A nanobody against the YgiT-type zinc finger protein of Candidatus Woesearchaeota archaeon

The target was a YgiT-type zinc finger protein from a Candidatus Woesearchaeota archaeon, and the sequence used here may be one domain of it. Zinc fingers of this kind are small folds that typically hold a metal ion through cysteine side chains.

Target sequence: MKKCYICGKGELKKKIIPYKLYGIEVGKYKGEKCTKCGEVFYSEEEVDRMTKRVKELGLWGLETKTKVTKVGNSLDIRINKKIVEFLNIKQGEEVTIYPESKGKLVITI

The binder was a nanobody, a single antibody domain of 115 residues that usually meets its target through three variable loops. Residues are numbered sequentially along each chain, not by an antibody numbering scheme.

Starting binder sequence: QVQLQESGGGLVQPGGSLRLSCAASGSLFSFLSTGWYRQPPGKQREWVATIYFYGVKLYADSVKGRFAISRDNAKNTVYLQMNDLKPEDTAVYYCNARSDYTESWGQGTQVTVSS

The predicted pose of the binder on its target:
């Protein structure tokens, strides 16, 4: 008998669970889901399969670092190739840029 | 570089509970995989639990059913809820955060389980 490791009240039921990341279907993975609190537990093998698939889909490492550069009297920020490919940004595409806060710049495609 | 600070450790009786917190500095916390490690007295550091940046959780067999990892990206904080504590859980607990660019460790917080 397996009780939920989180709530202690539900049973863990084996299920195949679809998983999405950034709105993209990564796959379906074997897990144990609590009947009461809904927490899901995966084996190390299943997590390794998830991670491998996340990397294959190009969803790994979408955080990037870049330096602000100066072009004429303006400042430029280069968009990393991974982000360009993920967002499908094209040269000449119009985007909207606005500050969301003193430390956060938002670009909508 | 992300800086990590643990808190919530202390002295607790067997069977008791503690909640550890690990506050991270930086706006990129949501891209980090985070976890907890512990170093028992006189022993090497051992892995406890991980919450990956994509939200999946994994636990060491020794803590399954007693510990729960969680995180709050809005607060840049990862948590470890420790229930049904045993003397063998006595250790310095370290928070870890990593990405493709860096790996960071906290300074540690002492958990002592003693009757």
């Amino acid at each position: 008998m397996k009780k939920c490791y989180i709530c202690g009240k539900g049973e863990l039921k084996k299920k195949i669970i679809p998983y999405k990341l950034y709105g993209i279907e990564v796959g379906k993975y074997k897990g144990e889901k609590c009947t009461k609190c809904g927490e899901v537990f995966y084996s190390e093998e299943e997590v390794d399969r998830m991670t491998k698939r996340v990397k294959e889909l190009g969803l790994w490492g979408l955080e990037t670092k870049t330096k602000v550069t100066k072009v004429g009297n303006s400042l430029d920020i280069r968009i990393n190739k991974k982000i360009v490919e993920f967002l499908n940004i094209k040269q000449g595409e119009e985007v909207t840029i606005y500050p969301e806060s003193k430390g956060k710049l938002v670009i909508t495609i | 570089q992300v800086q990590l600070q643990e808190s919530g450790g202390g002295l607790v009786q067997p069977g008791g509970s503690l909640r550890l917190s690990c506050a991270a500095s930086g706006s990129l916390f949501s891209f980090l995989s985070t976890g907890w490690y512990r170093q028992p007295p006189g022993k090497q550091r051992e892995w406890v639990a991980t919450i990956y940046f994509y939200g999946v959780k994994l636990y060491a067999d020794s803590v399954k059913g007693r510990f729960a990892i969680s995180r709050d990206n809005a607060k840049n904080t990862v948590y470890l809820q420790m229930n049904d504590l045993k003397p063998e859980d006595t250790a310095v607990y370290y928070c870890n955060a990593r990405s493709d660019y860096t790996e960071s460790w906290g300074q540690g917080t002492q958990v002592t389980v003693s009757s």

The first loop of the starting design carried a greasy run, Leu28, Phe29, Phe31 and Leu32. The second was rich in aromatic residues, with Tyr52, Phe53 and Tyr54, and the third was short, with Asp100 and Tyr101 near its middle. The modeled complex did not settle into a placement that could be trusted, so no contact could be assigned to any of these residues. The structures and the outcomes below were all computed, none was measured, and every effect on binding should be read as a prediction. The starting design served as the first template, and each trial was compared with the template of its moment.

Trial 1 combined p.Phe31Leu/p.Tyr101Arg. The first substitution exchanged an aromatic residue in the first loop for a smaller greasy one, and the second put a positive charge in the third loop in place of an aromatic ring. Neither old residue had a dependable contact. Predicted binding was reduced, and the template stayed as it was. The new model was no better placed than the old, so contacts could not explain the drop or divide it between the two changes.

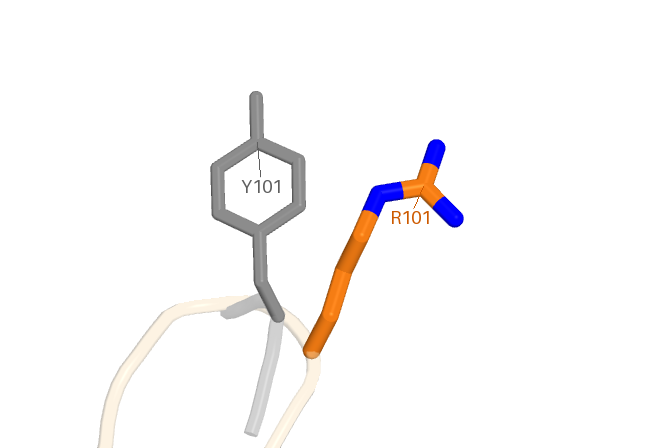
Close-up of p.Tyr101Arg with the old binder laid onto the new pose, the old side chain in gray and the new one in orange; target residues would appear in blue, but none is close enough to be drawn. These views use one predicted model apiece and draw its polar contacts as dashes; the discussion ignores those that don't recur across predictions.

Trial 2 returned to the third loop with p.Tyr101Phe, which removed only the hydroxyl group and kept the ring. The tyrosine still had no reliable partner on the target. Predicted binding was essentially unchanged, and the template was kept. With the pose still uncertain, the result suggested only that the hydroxyl mattered little in this setting.

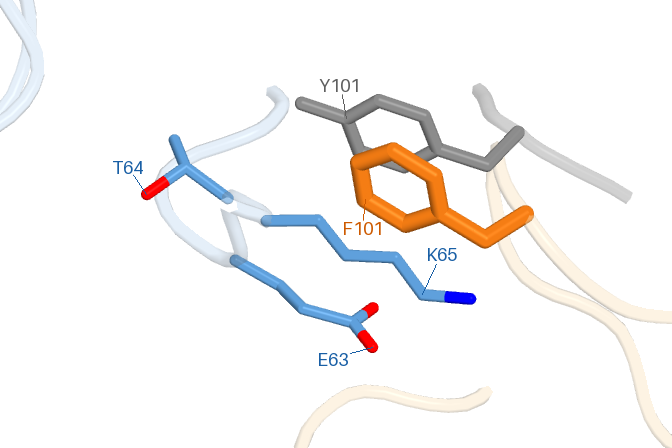
Close-up of p.Tyr101Phe, with target residues Glu63, Thr64 and Lys65 drawn.

Trial 3 tested p.Asp100Leu, which replaced a negative charge in the third loop with a greasy side chain. No contact of Asp100 could be trusted at this stage. Predicted binding was reduced, so the aspartate remained in the template. Leu100 had no dependable placement either, and the cause stayed open.

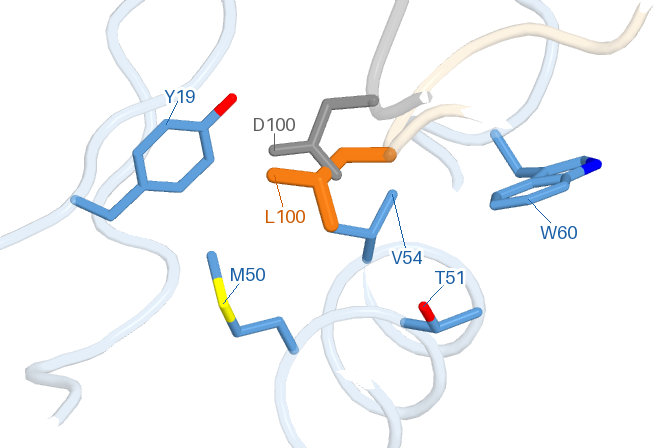
Close-up of p.Asp100Leu with the old binder laid onto the new pose, showing target residues Tyr19, Met50, Thr51, Val54 and Trp60.

Trial 4 moved to the second loop with p.Phe53Leu, giving up an aromatic ring for a smaller aliphatic side chain. The place of Phe53 on the target was not yet defined. The substitution left predicted binding reduced, and the template did not change. The loss of the ring may have mattered, but no contact was secure enough to show it.

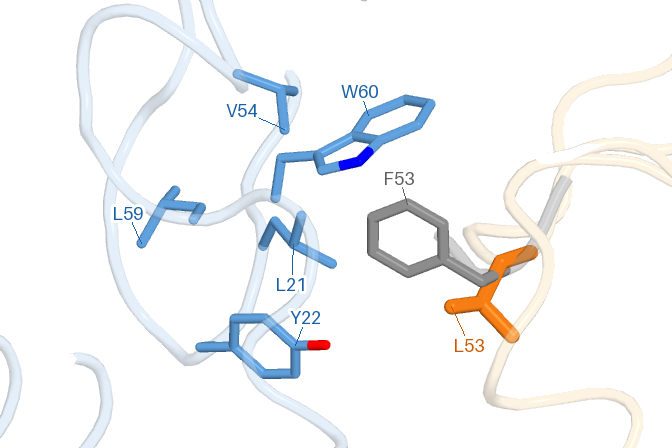
Close-up of p.Phe53Leu, with target residues Leu21, Tyr22, Val54, Leu59 and Trp60 drawn.

Trial 5 made the opposite kind of exchange further along the same loop, p.Leu58Phe, from an aliphatic side chain to a bulkier aromatic one. Leu58 also lacked an assignable contact. Here too predicted binding was reduced, and Leu58 was retained. The extra bulk may have been unwelcome, though the uncertain pose could not confirm it.

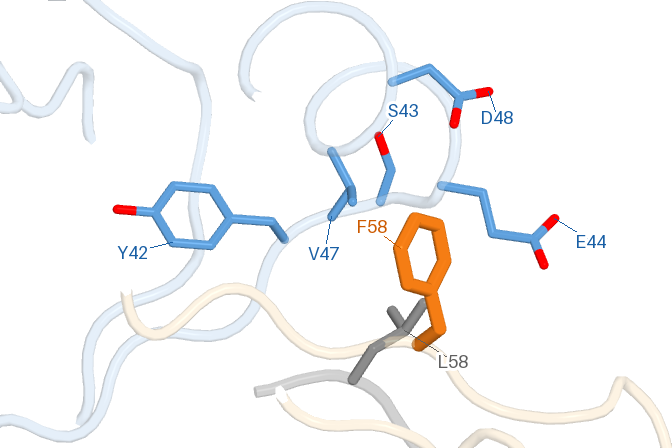
Close-up of p.Leu58Phe, with target residues Tyr42, Ser43, Glu44, Val47 and Asp48 drawn.

Trial 6 combined p.Val56Pro/p.Tyr101Trp, one substitution in the second loop and one in the third. Neither Val56 nor Tyr101 had a reliable contact in the template. Predicted binding was greatly improved, and the double variant became the new template. The model now gave defined contacts: Pro56 rested against the target's Val47 and Met50, and the side chain of Trp101 formed a hydrogen bond to the backbone of Glu63. A greasy proline plausibly suited the greasy pair beneath it, but the two substitutions arrived together and the gain could not be divided between them.

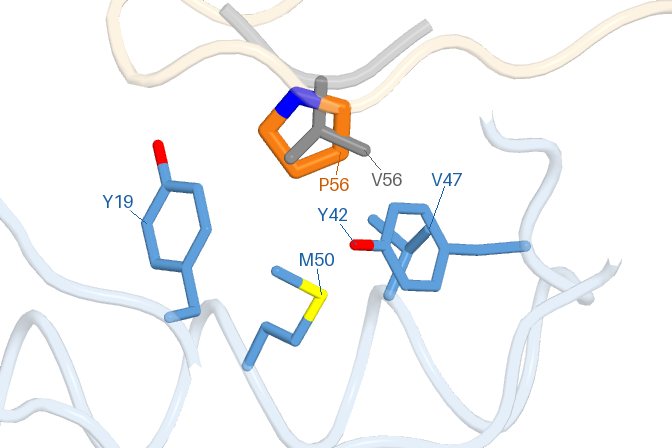
Close-up of p.Val56Pro, with target residues Tyr19, Tyr42, Val47 and Met50 drawn.

Trial 7 examined the new proline alone, with p.Pro56Ile. Pro56 was in contact with Val47 and Met50 of the target, and isoleucine offered a greasy side chain of a different shape. Predicted binding was greatly reduced, and the template kept its proline. The trusted placement disappeared. Since isoleucine is also greasy, greasiness alone does not seem to be what this position needed; the rigid ring of proline may have helped.

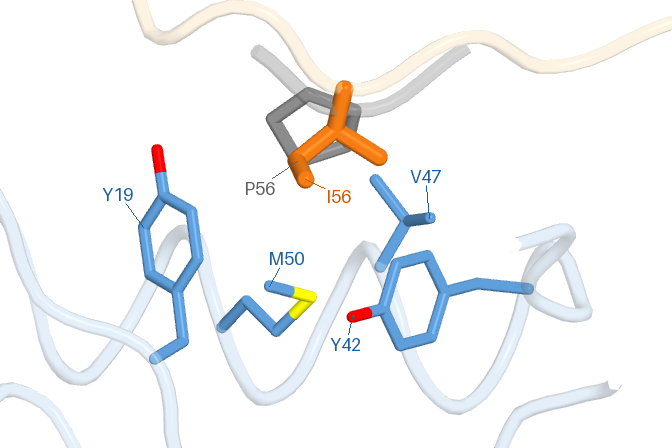
Close-up of p.Pro56Ile, with target residues Tyr19, Tyr42, Val47 and Met50 drawn.

Trial 8 brought three substitutions, p.Leu32Val/p.Ser33Ile/p.Tyr54Phe. In the first loop, Leu32 made only slight contact with the target's Glu63, and Ser33 had no lasting contact. In the second loop, Tyr54 lay against Tyr19, Leu21, Met50, Thr51, Val54 and Trp60. Its backbone was hydrogen bonded to Tyr19, and its side chain to both the side chain and the backbone of Thr51. Predicted binding was improved, and all three changes entered the template. Phe54 kept the packing and the backbone bond but lost the side-chain bonds to Thr51. Val32 and Ile33 now both lay against Trp60, and Phe53 gained contact with Leu21, while Phe31 left Leu62 and Glu63 and the binder's Ala68 left Ile6. More greasy surface against the target's tryptophan is a likely source of the gain, although no single substitution was isolated.

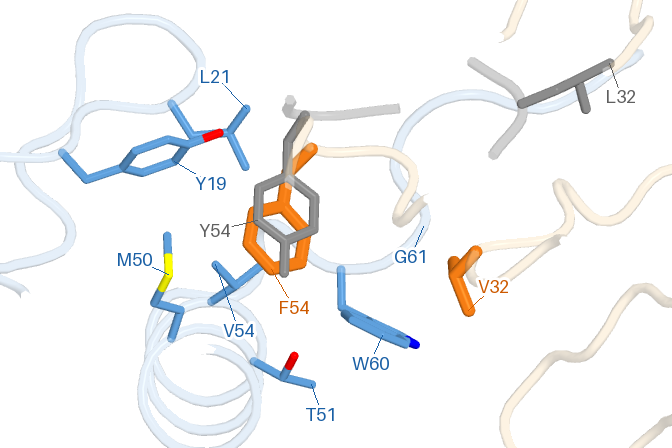
Close-up of p.Leu32Val and p.Tyr54Phe, with target residues Tyr19, Leu21, Met50, Thr51, Val54, Trp60 and Gly61 drawn.

Trial 9 tested p.Leu28Thr in the first loop, a change from a greasy side chain to a smaller, partly polar one. Leu28 had been lying against the target's Lys65. Predicted binding was improved, and Thr28 joined the template. Its contacts with Lys65, Thr66 and Lys67 were only slight, so the modeled contacts did not account for the gain.

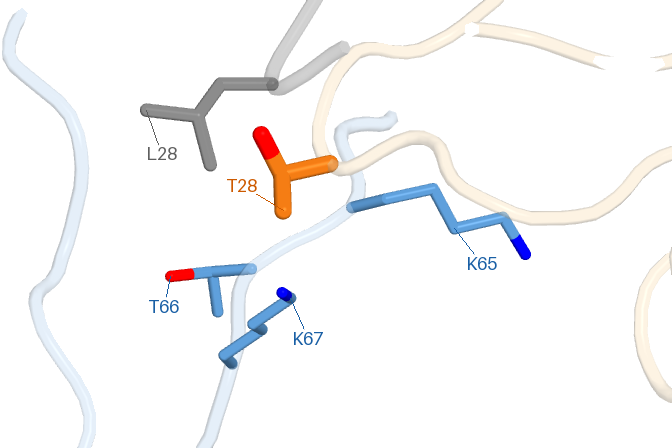
Close-up of p.Leu28Thr, with target residues Lys65, Thr66 and Lys67 drawn.

Trial 10 tested p.Phe31Ile, again in the first loop. Phe31 no longer had a lasting contact with the target, and the substitution replaced its ring with a smaller aliphatic group. Predicted binding was improved, and Ile31 was carried forward. Ile31 itself touched nothing steadily, but its neighbors did: Thr28 gained a hydrogen bond and packing with Thr66, and the backbone of Phe29 paired with that of Lys65. The smaller side chain may have let the loop settle better, an indirect effect that the model suggests but does not prove.

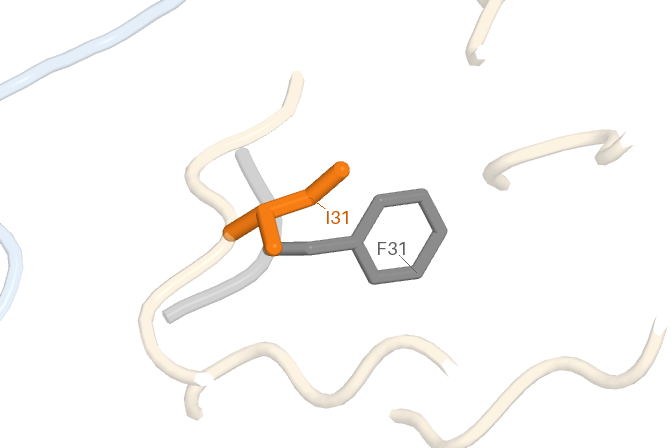
Close-up of p.Phe31Ile, with no target residue close enough to be drawn.

Trial 11 combined p.Thr28Ile/p.Phe53Trp/p.Pro56Met. In the template, Thr28 was hydrogen bonded to and packed against Thr66, Phe53 lay against Leu21 and Trp60, and Pro56 covered Val47 and Met50. Predicted binding was greatly reduced, and none of the three was kept. The model lost its dependable placement, so no new contacts could be read. The larger ring at 53 or the loss of proline at 56 may have been responsible, but this trial could not separate them from each other or from the change at 28.

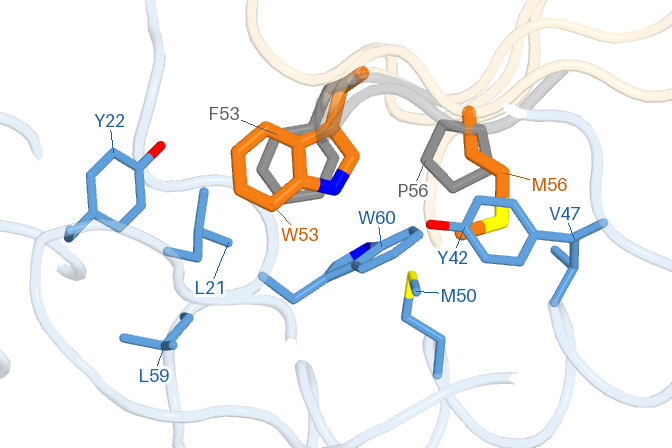
Close-up of p.Phe53Trp and p.Pro56Met, with target residues Leu21, Tyr22, Tyr42, Val47, Met50, Leu59 and Trp60 drawn.

Trial 12 combined p.Gly26Ala/p.Leu58Lys/p.Asp100Asn. Gly26 made slight contact with the target's Lys67, and Leu58 lay against Glu44 and Val47. Asp100 was hydrogen bonded to Trp60 and formed a salt bridge with Lys82. Predicted binding was greatly reduced, and the template was retained. Lys58 kept both packing contacts and added a salt bridge with Asp48, while Asn100 kept its bond to Trp60 but, having no charge, lost the salt bridge. The first loop also lost the contacts of Thr28 with Thr66 and the backbone pairing of Phe29 with Lys65. The new salt bridge evidently did not make up for the rest, but the loss cannot be assigned to one substitution.

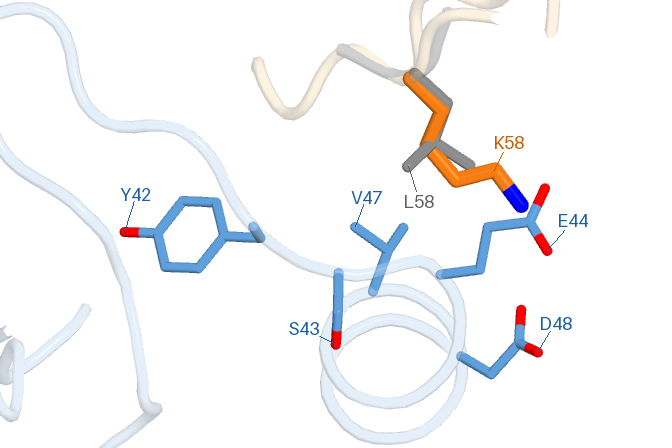
Close-up of p.Leu58Lys, with target residues Tyr42, Ser43, Glu44, Val47 and Asp48 drawn.

Trial 13 combined p.Gly26Gln/p.Phe54Pro/p.Pro56Asn. Gly26 touched Lys67 only slightly. Phe54 was buried among Tyr19, Leu21, Met50, Val54 and Trp60, with a backbone hydrogen bond to Tyr19, and Pro56 sat on Val47 and Met50. Predicted binding was greatly reduced, and the template stood. No reliable placement survived. Losing the aromatic ring at 54 and putting a polar side chain at 56 would both be expected to weaken greasy contacts, but their shares remain unknown.

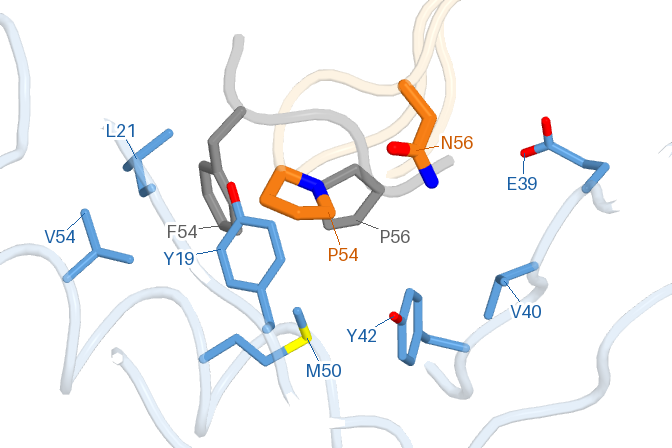
Close-up of p.Phe54Pro and p.Pro56Asn, with target residues Tyr19, Leu21, Glu39, Val40, Tyr42, Met50 and Val54 drawn.

Trial 14 paired p.Ser27Lys/p.Tyr59Val. The backbone of Ser27 was hydrogen bonded to the backbone of Lys67, and Tyr59, at the end of the second loop, made slight contact with Ile6 and Phe41 of the target. Predicted binding was reduced, and both original residues stayed in the template. Neither new residue held a lasting contact. A positive charge brought near the target's Lys67 may have been repelled, though the change at 59 could also have contributed.

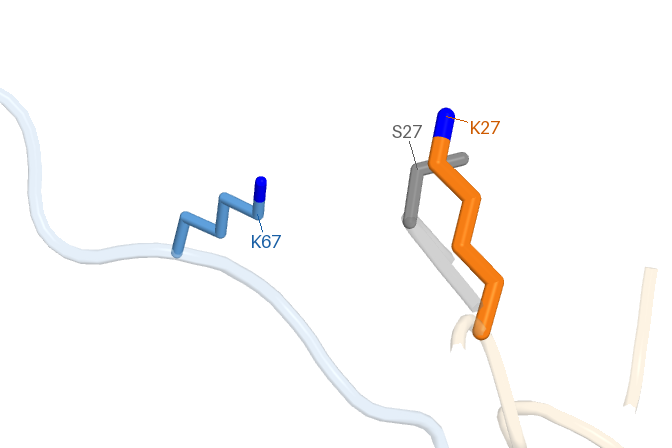
Close-up of p.Ser27Lys, with target residue Lys67 drawn.

Trial 15 tested p.Phe29Arg alone. Phe29 packed against Lys65 and paired with it backbone to backbone. The substitution left predicted binding reduced, and Phe29 was kept. Arg29 still lay against Lys65 but lost the backbone pairing, and Thr28 lost its contacts with Thr66; Phe53 gained contact with Gly61. Repulsion between arginine and lysine, both positively charged, is a likely reason.

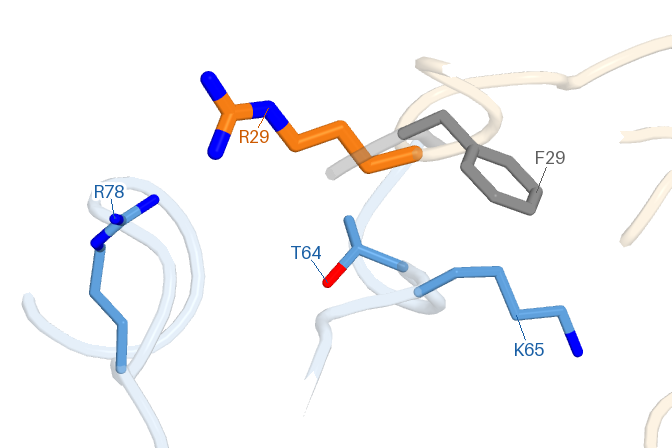
Close-up of p.Phe29Arg, with target residues Thr64, Lys65 and Arg78 drawn.

Trial 16 placed a negative charge in the second loop with p.Gly55Asp. Gly55 made only slight contact with the target's Tyr19. Predicted binding was essentially unchanged, and the template kept its glycine. Asp55 came close to Glu39, which carries the same charge, so the position seemed to tolerate the aspartate without profiting from it.

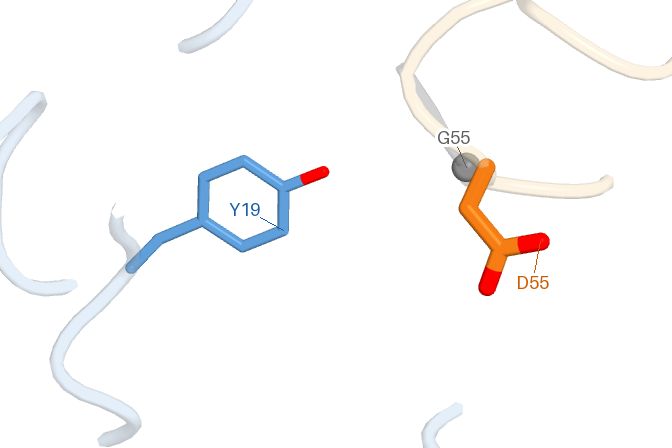
Close-up of p.Gly55Asp, with target residue Tyr19 drawn.

Trial 17 isolated position 100 with p.Asp100Val. Asp100 held a hydrogen bond to Trp60 and a salt bridge with Lys82, neither of which valine can form through its side chain. Predicted binding was essentially unchanged, and the template was left alone. Val100 made slight contact with Trp60, Gly61 and Lys82, while Phe53 gained packing on Val54 and Phe54 lost its packing on Trp60. The polar contacts of Asp100 may therefore have added little overall.

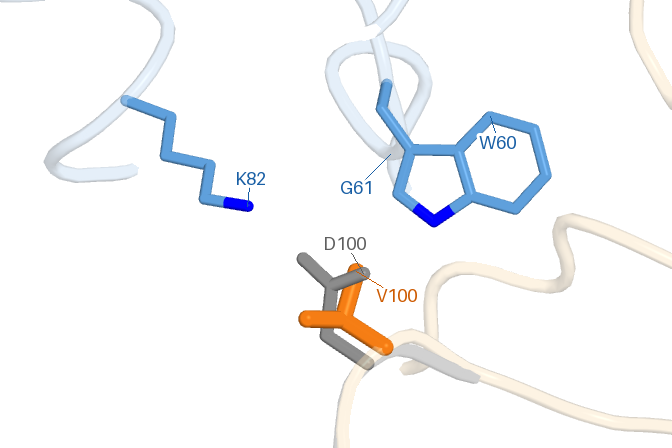
Close-up of p.Asp100Val, with target residues Trp60, Gly61 and Lys82 drawn.

Trial 18 tested p.Thr28Ile alone. Thr28 was hydrogen bonded to Thr66 and packed against it. Predicted binding was essentially unchanged, so Thr28 stayed. Ile28 lost the hydrogen bond but kept the packing, and Ser30 gained contact with Thr64. That bond seems not to have been essential, and this change alone probably does not explain the collapse in trial 11.

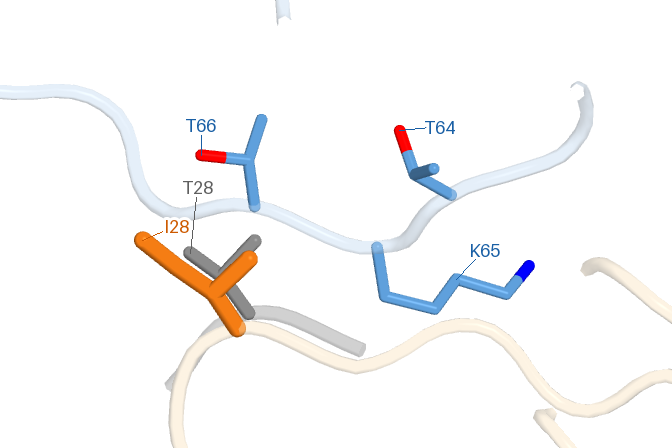
Close-up of p.Thr28Ile, with target residues Thr64, Lys65 and Thr66 drawn.

Trial 19 tested p.Leu58Asn alone. Leu58 lay against Glu44 and Val47, and asparagine is shorter on greasy surface and more polar. Predicted binding was greatly reduced, and the template remained unchanged. Asn58 kept its contact with Glu44 but lost Val47, and the first loop again lost the contacts of Thr28 with Thr66 and the backbone pairing of Phe29 with Lys65. A polar side chain was probably a poor match for Val47.

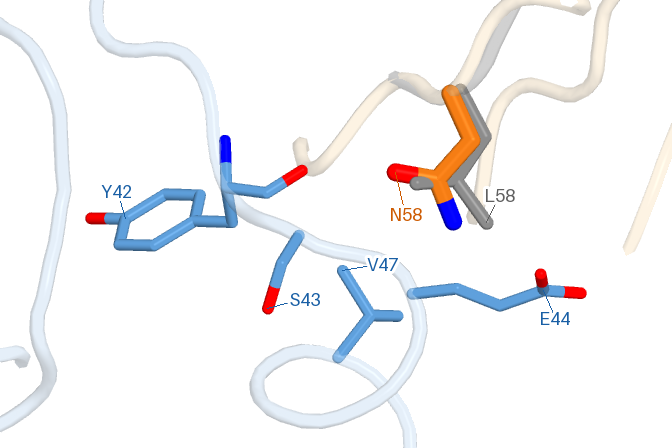
Close-up of p.Leu58Asn, with target residues Tyr42, Ser43, Glu44 and Val47 drawn.

The best design overall was the template set in trial 10. It differed from the start by p.Leu28Thr/p.Phe31Ile/p.Leu32Val/p.Ser33Ile/p.Tyr54Phe/p.Val56Pro/p.Tyr101Trp. Its predicted binding was greatly improved over the start, and its modeled placement was confident.

Final binder sequence: QVQLQESGGGLVQPGGSLRLSCAASGSTFSIVITGWYRQPPGKQREWVATIYFFGPKLYADSVKGRFAISRDNAKNTVYLQMNDLKPEDTAVYYCNARSDWTESWGQGTQVTVSS

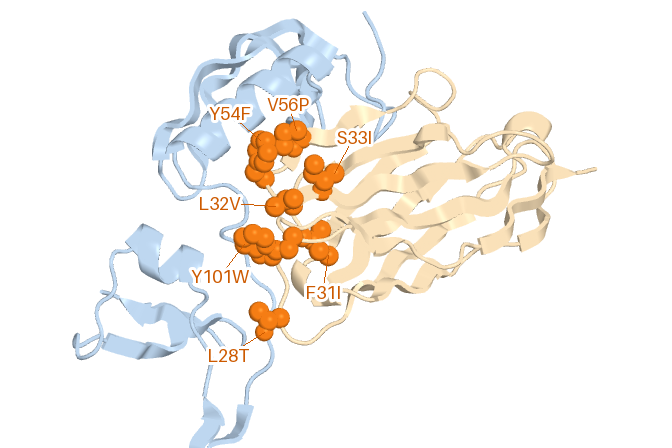
The whole final complex, with the target in pale blue, the binder in pale orange and the side chains that differ from the start as orange spheres.

The predictions favor a binder that covers the target's greasy patch with its second loop. Phe54 sat at the center of it, among Tyr19, Leu21, Met50, Val54 and Trp60, and an aromatic residue is the sensible choice there, although proline was tried only alongside other changes. Phe53 met Leu21 and Trp60; leucine did worse in the starting design, and tryptophan appeared only in a losing combination. Pro56 is best kept, since isoleucine alone undid the predicted gain. Position 58 favored leucine: phenylalanine and asparagine each did worse alone, and lysine failed in company.

The first loop ran beside Lys65, Thr66 and Lys67, where added positive charge is best avoided. Arginine at 29 was unfavorable alone, and lysine at 27 was unfavorable together with a second change. Threonine and isoleucine served equally well at 28, and isoleucine was preferred to phenylalanine at 31. Val32 and Ile33 supplied greasy contact with Trp60, although their separate value was not tested.

Charge can still help at the edges. In the final model, the binder's Lys57 paired with Glu39 and its Arg71 with Glu63, which makes both worth keeping, though neither was varied. Asp100 paired with Lys82, yet valine did as well, so that position offers some freedom. Trp101 came in with Pro56 and made no listed contact in the final model, so its own worth remains open.